An isoleucine on a helix of the target, flanked by polar and charged neighbours, marks the site studied here. The target is a protein-tyrosine-phosphatase from Pseudovibrio, possibly a single domain of it, and the binder is a helical minibinder of 78 residues. All structures and outcomes are computed, and none has been tested by experiment.

Target sequence: MVVKQRRVLFVCLGNICRSPLAEGVFRHHVKQAGLEEQIYVDSAGTANWHRGKKPDIRSIQTAQKHGIDISNQEARQLEDEDFEKFHYIVAMDSTNLANIQAKAPYLHTANVRLLLQDEQKDVPDPYYGANEGFDEVYELVRGGTYNFLQEIRDVMEPTEI

Starting binder: SEWFEGLSEEEQFEYMEEYFEEVVPEVIEMSDEEMEEFFDENPEIMKKMAPHMANYIFEEYGAEDALKFLNIYERRLQ

The predicted pose of the binder on its target:
Amino acid sequence: MVVKQRRVLFVCLGNICRSPLAEGVFRHHVKQAGLEEQIYVDSAGTANWHRGKKPDIRSIQTAQKHGIDISNQEARQLEDEDFEKFHYIVAMDSTNLANIQAKAPYLHTANVRLLLQDEQKDVPDPYYGANEGFDEVYELVRGGTYNFLQEIRDVMEPTEI
Amino acid sequence: SEWFEGLSEEEQFEYMEEYFEEVVPEVIEMSDEEMEEFFDENPEIMKKMAPHMANYIFEEYGAEDALKFLNIYERRLQ
């Protein structure tokens, strides 16, 4: 039997602050749920400014406080192939969402959405703010990615395990 | 100051990169006490530049030096 894998891509502007944290925290939720074989996660940015760079040290510090290591991630730009590879492309804010939709190939199968879609909220960009902004981002991401994992689980068939 | 804050984000970044290249080699050699004094003597830098300086240190010198710098900066904010 072939185990179907659900593939999730978190996307922000630069792929150094928000989406690396969302990837790490979501991967942690997936691991705690025992779903590592069924759910794959990655992250990307809408801009190419930081390609190849590690996450912002403030995001690394924030994740580390909660037992999550994101220090080995490298920033990359969202590519056309992502719309075929990933079942879910999850934007951190409304501007990210608009940019993802503008880049999307005419025909694609990815489900493009906001992380906090039910709350109608953005995850704010902490890049130019004080370090406390990273703690706020963490809390929004923790809750949002947890709820999103439950949504995925609800549509998974019992036999997909 | 208002001069630096009046620059565009791109101009601020370019200024900071050149500045960090010049000063970071000395900053990473500082004791905790010397670094606290550095922050006290450079309040304009500490308002906007310190998080970017931490990332520059991370890129050029690694996580240990960058986290030390960042932790001392955070103590001075309080």

That isoleucine is target I57. At the start, binder N55 and F58 in helix 4 and A66, L67 and L70 in helix 5 gather around it, while binder E9 and E74 reach target Y128 and N131. Each variant makes its swaps in the parent, the best design so far, and is compared with it.

## Variant 1: F58W

F58W, in binder helix 4, ranks worse. The parent's phenylalanine lies against target K54, I57 and I60, a patch of aliphatic carbon that suits a flat, nonpolar ring. With tryptophan the binder cannot be placed reliably, perhaps because the larger ring fits that patch poorly. The starting design remains the parent.

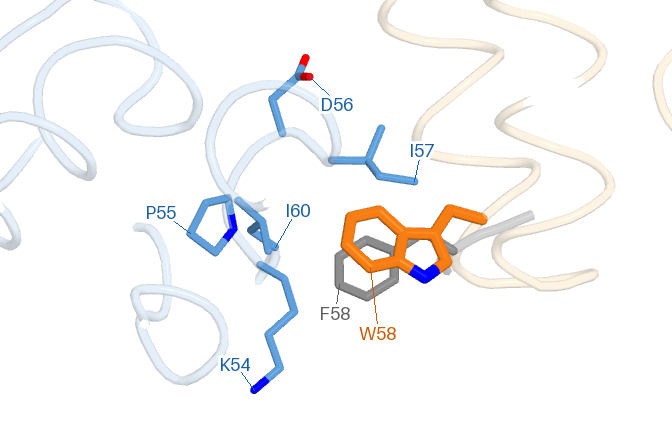
F58W beside target K54, I57 and I60, with the old side chain in gray, the new one in orange and the target's residues in blue. In every panel, a dashed line is a polar contact in that particular model; the text goes by what most predictions agree on, which may be fewer bonds.

## Variant 2: E9D and L70F

Together, E9D in helix 2 and L70F in helix 5 are expected to hurt. Binder E9 hydrogen-bonds to target Y128 and rests against it, while binder L70 touches target I57, R58 and Q61. The variant's position on the target is uncertain. Aspartate may fall short of the tyrosine, or phenylalanine may sit awkwardly, but the two cannot be separated. Both are dropped.

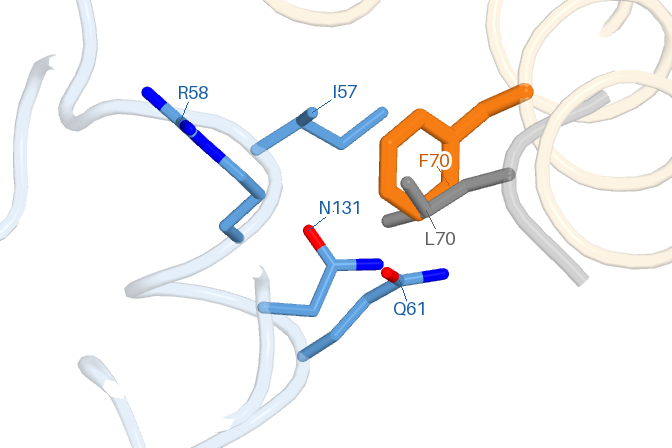
L70F with target I57, R58, Q61 and N131.

## Variant 3: F58A and L67F

The pair F58A and L67F ranks about level with the parent. Binder A58 still touches target I57 but gives up K54 and I60. In helix 5, binder F67 keeps the leucine's contacts with target I57 and Q61 and extends to Q64. Binder E74 also loses its hydrogen bond to target Q61. The ring added at one position may offset the ring removed at the other. Neither swap is kept.

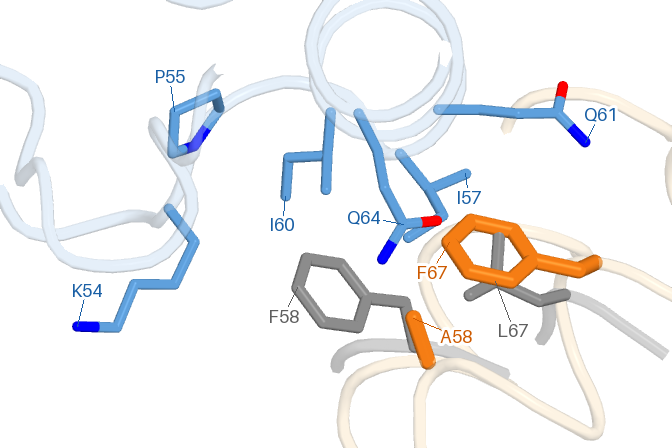
L67F and F58A among target K54, I57, I60, Q61 and Q64.

## Variant 4: A66F

With A66F, the modelled interface deteriorates. Binder A66, in helix 5, sets its methyl group against target I57, and the phenylalanine variant has no dependable binding geometry. A ring here probably needs more room than the isoleucine leaves, so alanine stays.

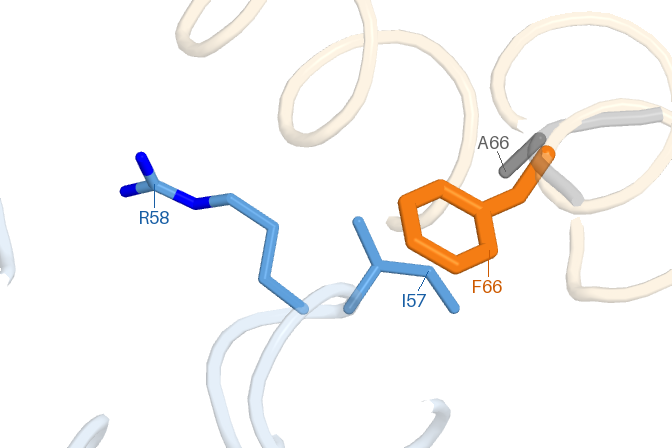
A66F near target I57 and R58, with the variant laid onto the earlier design's pose.

## Variant 5: L67A and E74Y

L67A with E74Y leaves the ranking about unchanged. In the parent, binder L67 covers target I57 and Q61, and binder E74, further along helix 5, hydrogen-bonds to target Q61 and N131. The variant cannot be positioned with confidence, so contacts do not explain the tie, and it is weak evidence that either swap is harmless. The parent is retained.

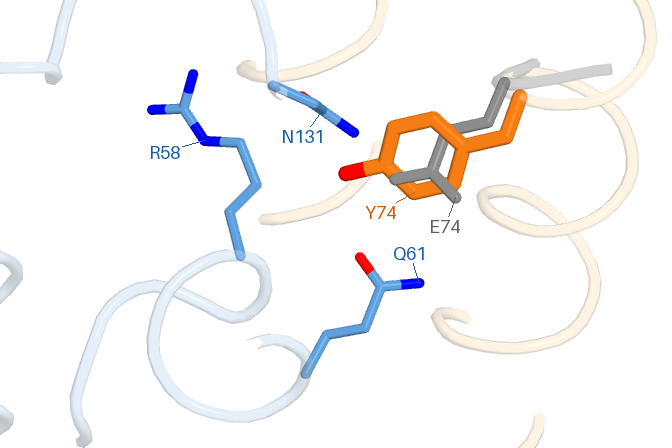
E74Y near target R58, Q61 and N131, with the variant laid onto the earlier design's pose.

## Variant 6: P51D

P51D, in helix 4, is predicted to impair binding. Binder P51 leans on target R58. An aspartate could in principle pair with that arginine, yet no trustworthy arrangement of the complex emerges. The proline's nonpolar ring or its restraint on the backbone may matter more than a possible salt bridge. Proline stays.

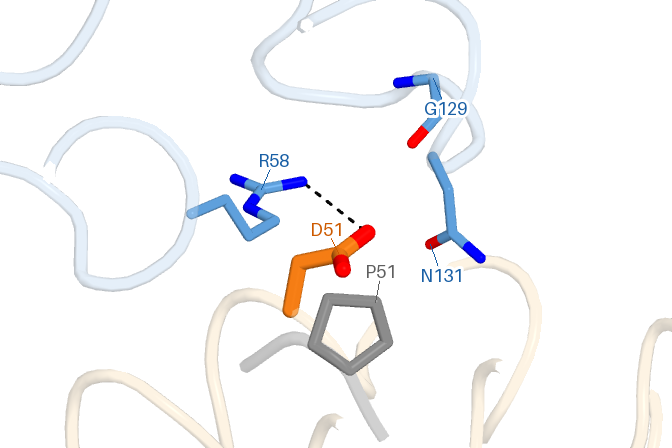
P51D with target R58, G129 and N131.

## Variant 7: L70Q and E74Y

Combining L70Q with E74Y is predicted to be harmful. The swaps replace the binder leucine that meets target I57, R58 and Q61 and the glutamate that bonds to target Q61 and N131, and the resulting placement is unclear. Since E74Y also appears in the tie of variant 5, suspicion falls on the polar glutamine beside I57, although neither variant isolates a swap. Both are discarded.

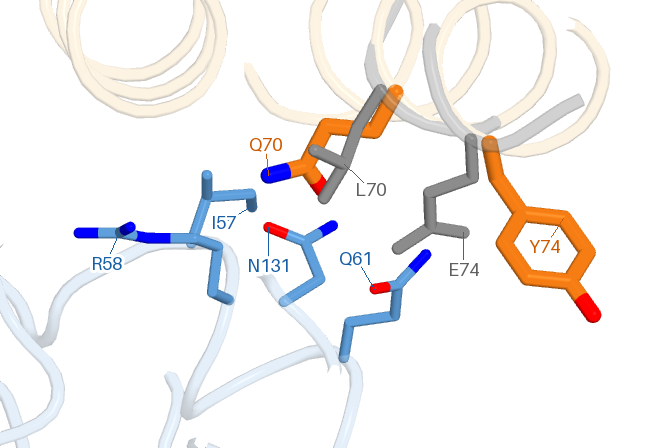
E74Y and L70Q near target I57, R58, Q61 and N131, with the variant laid onto the earlier design's pose.

## Variant 8: E74Q

E74Q ranks better. Binder Q74 keeps the hydrogen bond to target Q61 and still lies against N131, though it no longer bonds to it. The contacts alone therefore do not explain the gain. Plausibly, a neutral amide of the same length is easier to bury between two target amides than a carboxylate is. This variant becomes the parent.

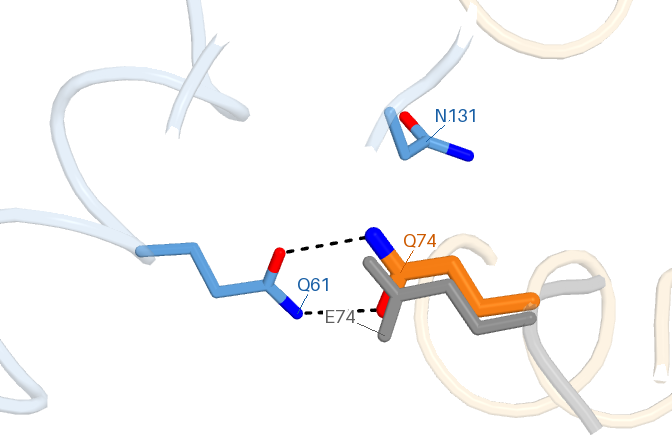
E74Q with target Q61 and N131.

## Variant 9: A66W

A66W is expected to hurt badly. Tryptophan replaces the small binder side chain that touches target I57, and the binder no longer settles in a credible position. Alongside A66F, this suggests that helix 5 passes too close to the target here to admit an aromatic ring. The E74Q parent stands.

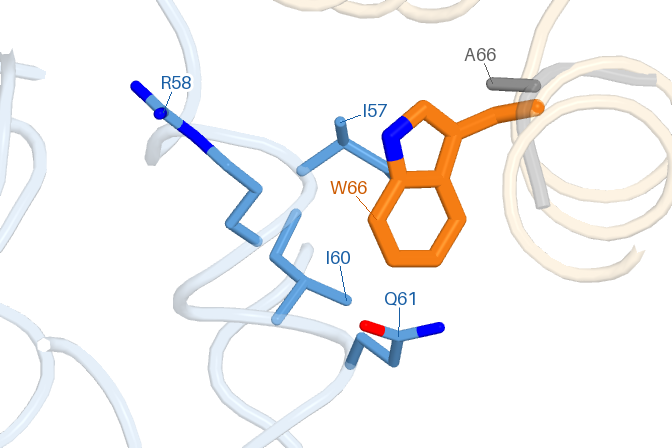
A66W near target I57, R58, I60 and Q61, with the variant laid onto the earlier design's pose.

## Variant 10: F13H

F13H, in helix 2, is predicted to be harmless, with no clear benefit. Neither phenylalanine nor histidine at this binder position makes a lasting contact with the target, which probably explains why a more polar ring changes so little. The parent keeps F13.

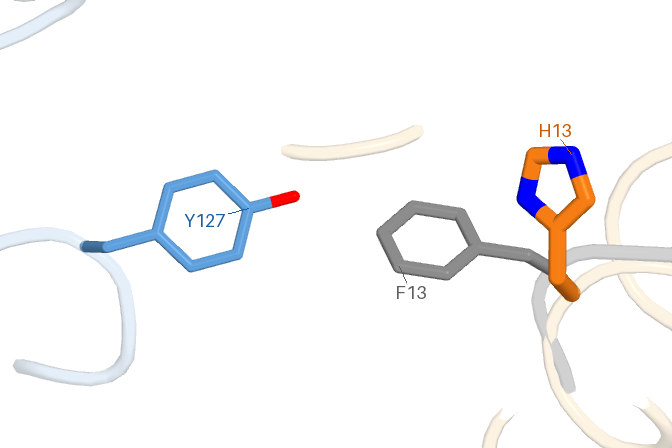
F13H with target Y127.

## Variant 11: L70W and L77M

The modelled interface neither improves nor deteriorates appreciably with L70W and L77M, both in helix 5. Binder W70 keeps target R58, leaves I57 and Q61, and hydrogen-bonds to N131. Binder M77 loses the leucine's marginal contact with target N131.

The binder also shifts. Its E9 meets target W49, its P51 trades target R58 for Y127, and its H52 bonds to target Y128, while its N55 and A66 lose their packing against target I57. Gains and losses appear to cancel, and the parent is unchanged.

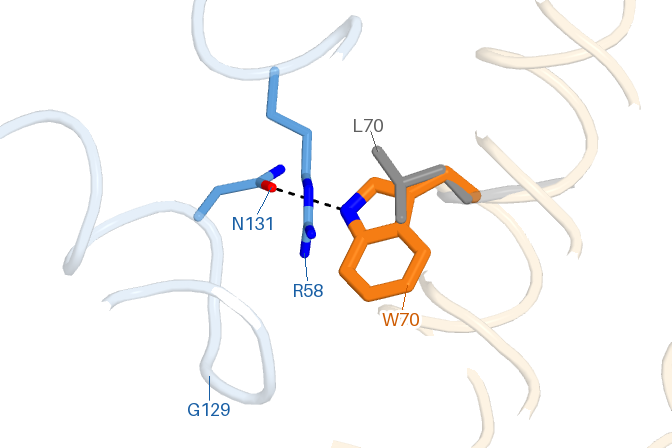
L70W with target R58, G129 and N131, with the old binder laid onto the new pose.

## Variant 12: F58I

F58I ranks far worse. Isoleucine is nonpolar, like the binder phenylalanine spanning target K54, I57 and I60, but the variant finds no convincing fit. Shape seems to count: a branched side chain or an oversized ring may disturb this patch, whereas alanine, tolerated alongside L67F, may simply leave a gap. F58 is kept.

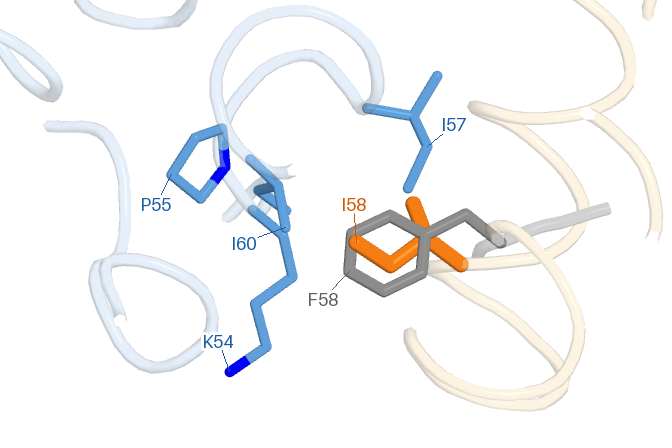
F58I with target K54, P55, I57 and I60.

## Variant 13: N55R

N55R is predicted to impair binding severely. Binder N55, in helix 4, nestles against target D56 and I57, hydrogen-bonding to D56 and to the backbone of I57. Arginine offers a charge complementary to D56, but the complex becomes poorly defined. It is probably too long to reproduce the short amide's close bonds, so asparagine remains.

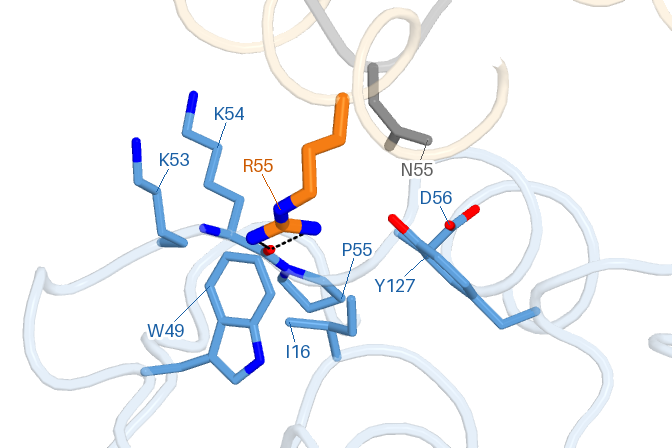
N55R with target W49, K53, K54, D56 and Y127.

## Variant 14: F13H and E59N

With F13H and E59N, the modelled interface improves greatly. Binder E59, in helix 4, only grazes target K53, whereas N59 lies along that lysine and hydrogen-bonds to the backbone of target K54. Binder H13 now rests on target W49.

The binder shifts as well. Its E9 reaches target W49, its E17 forms a salt bridge with target K53, and its P51 moves from target R58 to Y127. Binder N55 loses its packing against target D56 and its bond to the I57 backbone.

F13H alone makes no difference on this parent, so E59N appears necessary, though histidine may contribute in the new position. Unlike glutamate, asparagine can donate a hydrogen bond, which may help it engage the backbone. Both swaps pass into the new parent.

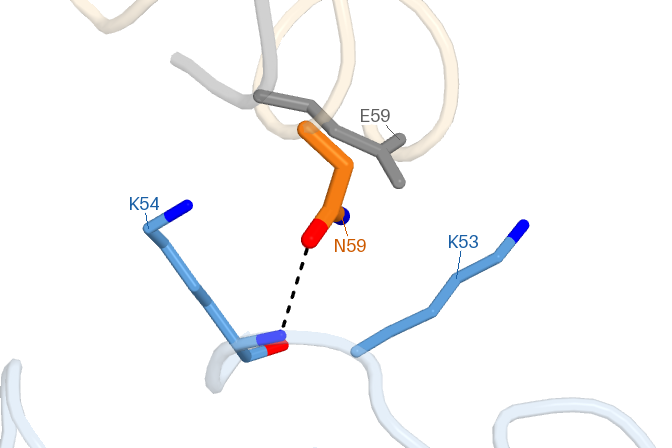
E59N with target K53 and K54.

## Variant 15: N59E and Q74R

N59E together with Q74R is predicted to be very harmful. Binder N59 holds target K53 and K54, while binder Q74 now sits against target A130 and N131, bonding to the side chain and backbone of N131. With both amides replaced by charged groups, the placement becomes unreliable. Reversing E59N is a likely cause, but arginine may share the blame. Both amides stay.

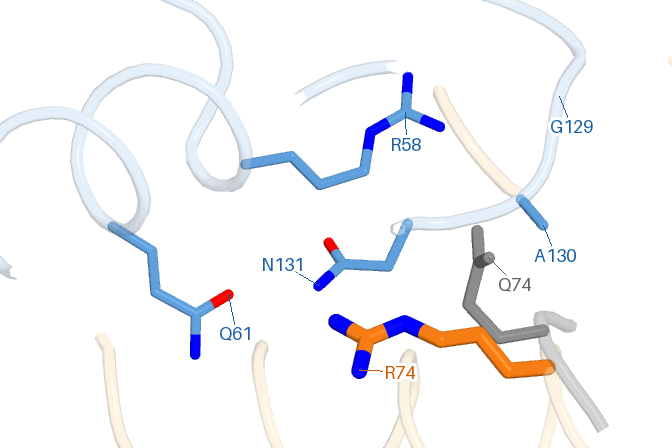
Q74R with target R58, Q61, A130 and N131.

## Variant 16: P51V

Binding is predicted to suffer greatly from P51V. In this parent, binder P51 lies against target Y127 and Y128, whereas V51 touches R58. The binder slides toward its earlier arrangement: its N55 regains contacts with target D56 and I57, but its E9 and H13 leave target W49 and its E17 loses the salt bridge to target K53. As with P51D, the proline's compact, rigid ring seems hard to replace, and it is retained.

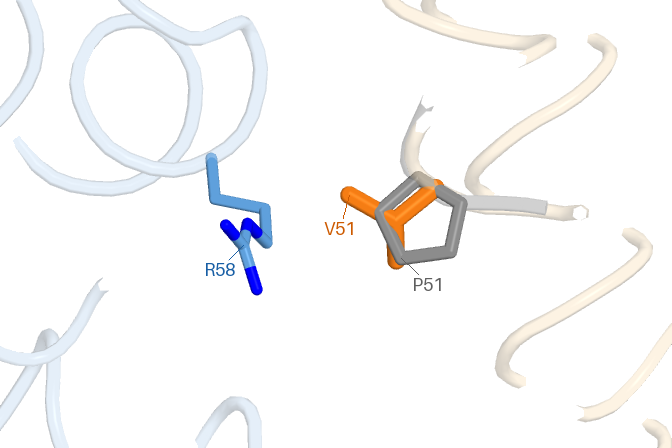
P51V with target R58, with the old binder laid onto the new pose.

## Variant 17: H52D

H52D, in helix 4, is expected to help. Like the histidine, binder D52 rests against target Y127 and hydrogen-bonds to it through both backbone and side chain, but the bond to target Y128 disappears. Elsewhere, binder H13 gains a hydrogen bond to target W49, and binder Q74 gains one to the backbone of target G129. The smaller side chain may let the surfaces settle more closely. The swap is carried forward.

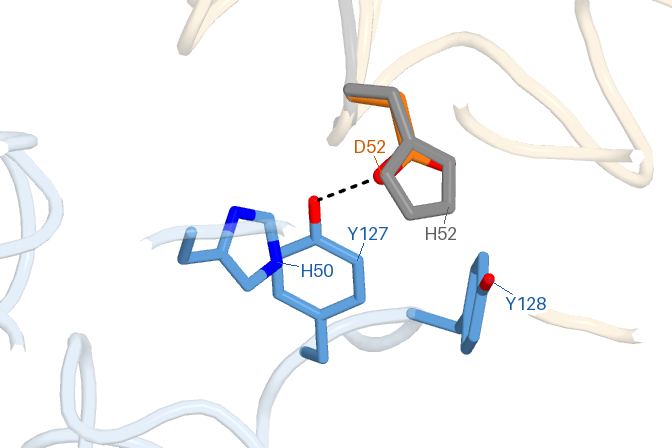
H52D with target H50, Y127 and Y128.

## What this target wants

The best design is variant 17, carrying F13H, H52D, E59N and E74Q. It ranks far better than the start, and its interface is predicted with confidence.

Final binder: SEWFEGLSEEEQHEYMEEYFEEVVPEVIEMSDEEMEEFFDENPEIMKKMAPDMANYIFNEYGAEDALKFLNIYQRRLQ

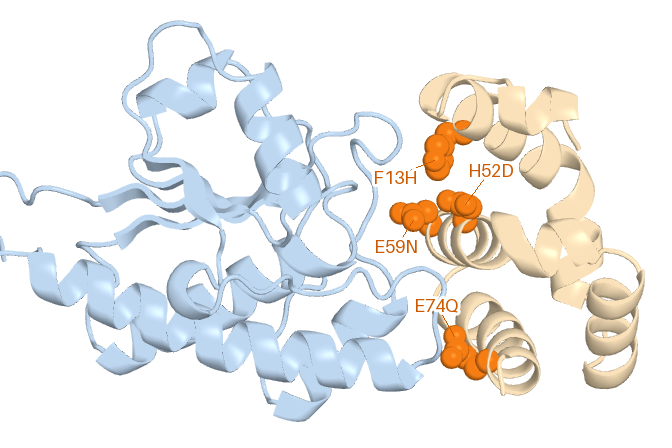
The whole final complex, with the target in pale blue, the binder in pale orange and the side chains that differ from the start as orange spheres.

The predictions favor a nonpolar centre on the target helix: binder F58 across target K54, I57 and I60, with binder L67 at target I57 and Q61 and binder L70 at target R58.

Around that centre, they favor modest side chains that form hydrogen bonds. Binder N55 serves target D56 and Y127, binder N59 reaches the target K54 backbone, and binder Q74 engages the target loop from G129 to N131. Binder P51 and D52 meet target Y127, the proline also touching Y128. Helix 2 completes the modelled interface, with binder E9 and H13 at target W49, binder E10 at target N48 and binder E17 paired with target K53.

The predictions argue against large aromatic rings at binder position 66, tryptophan or isoleucine at 58, and aspartate or valine in place of P51. They also discourage adding a charge merely because an opposite one lies nearby on the target, as in P51D and N55R. At binder positions 55, 59 and 74, the best-ranked designs carry neutral amides.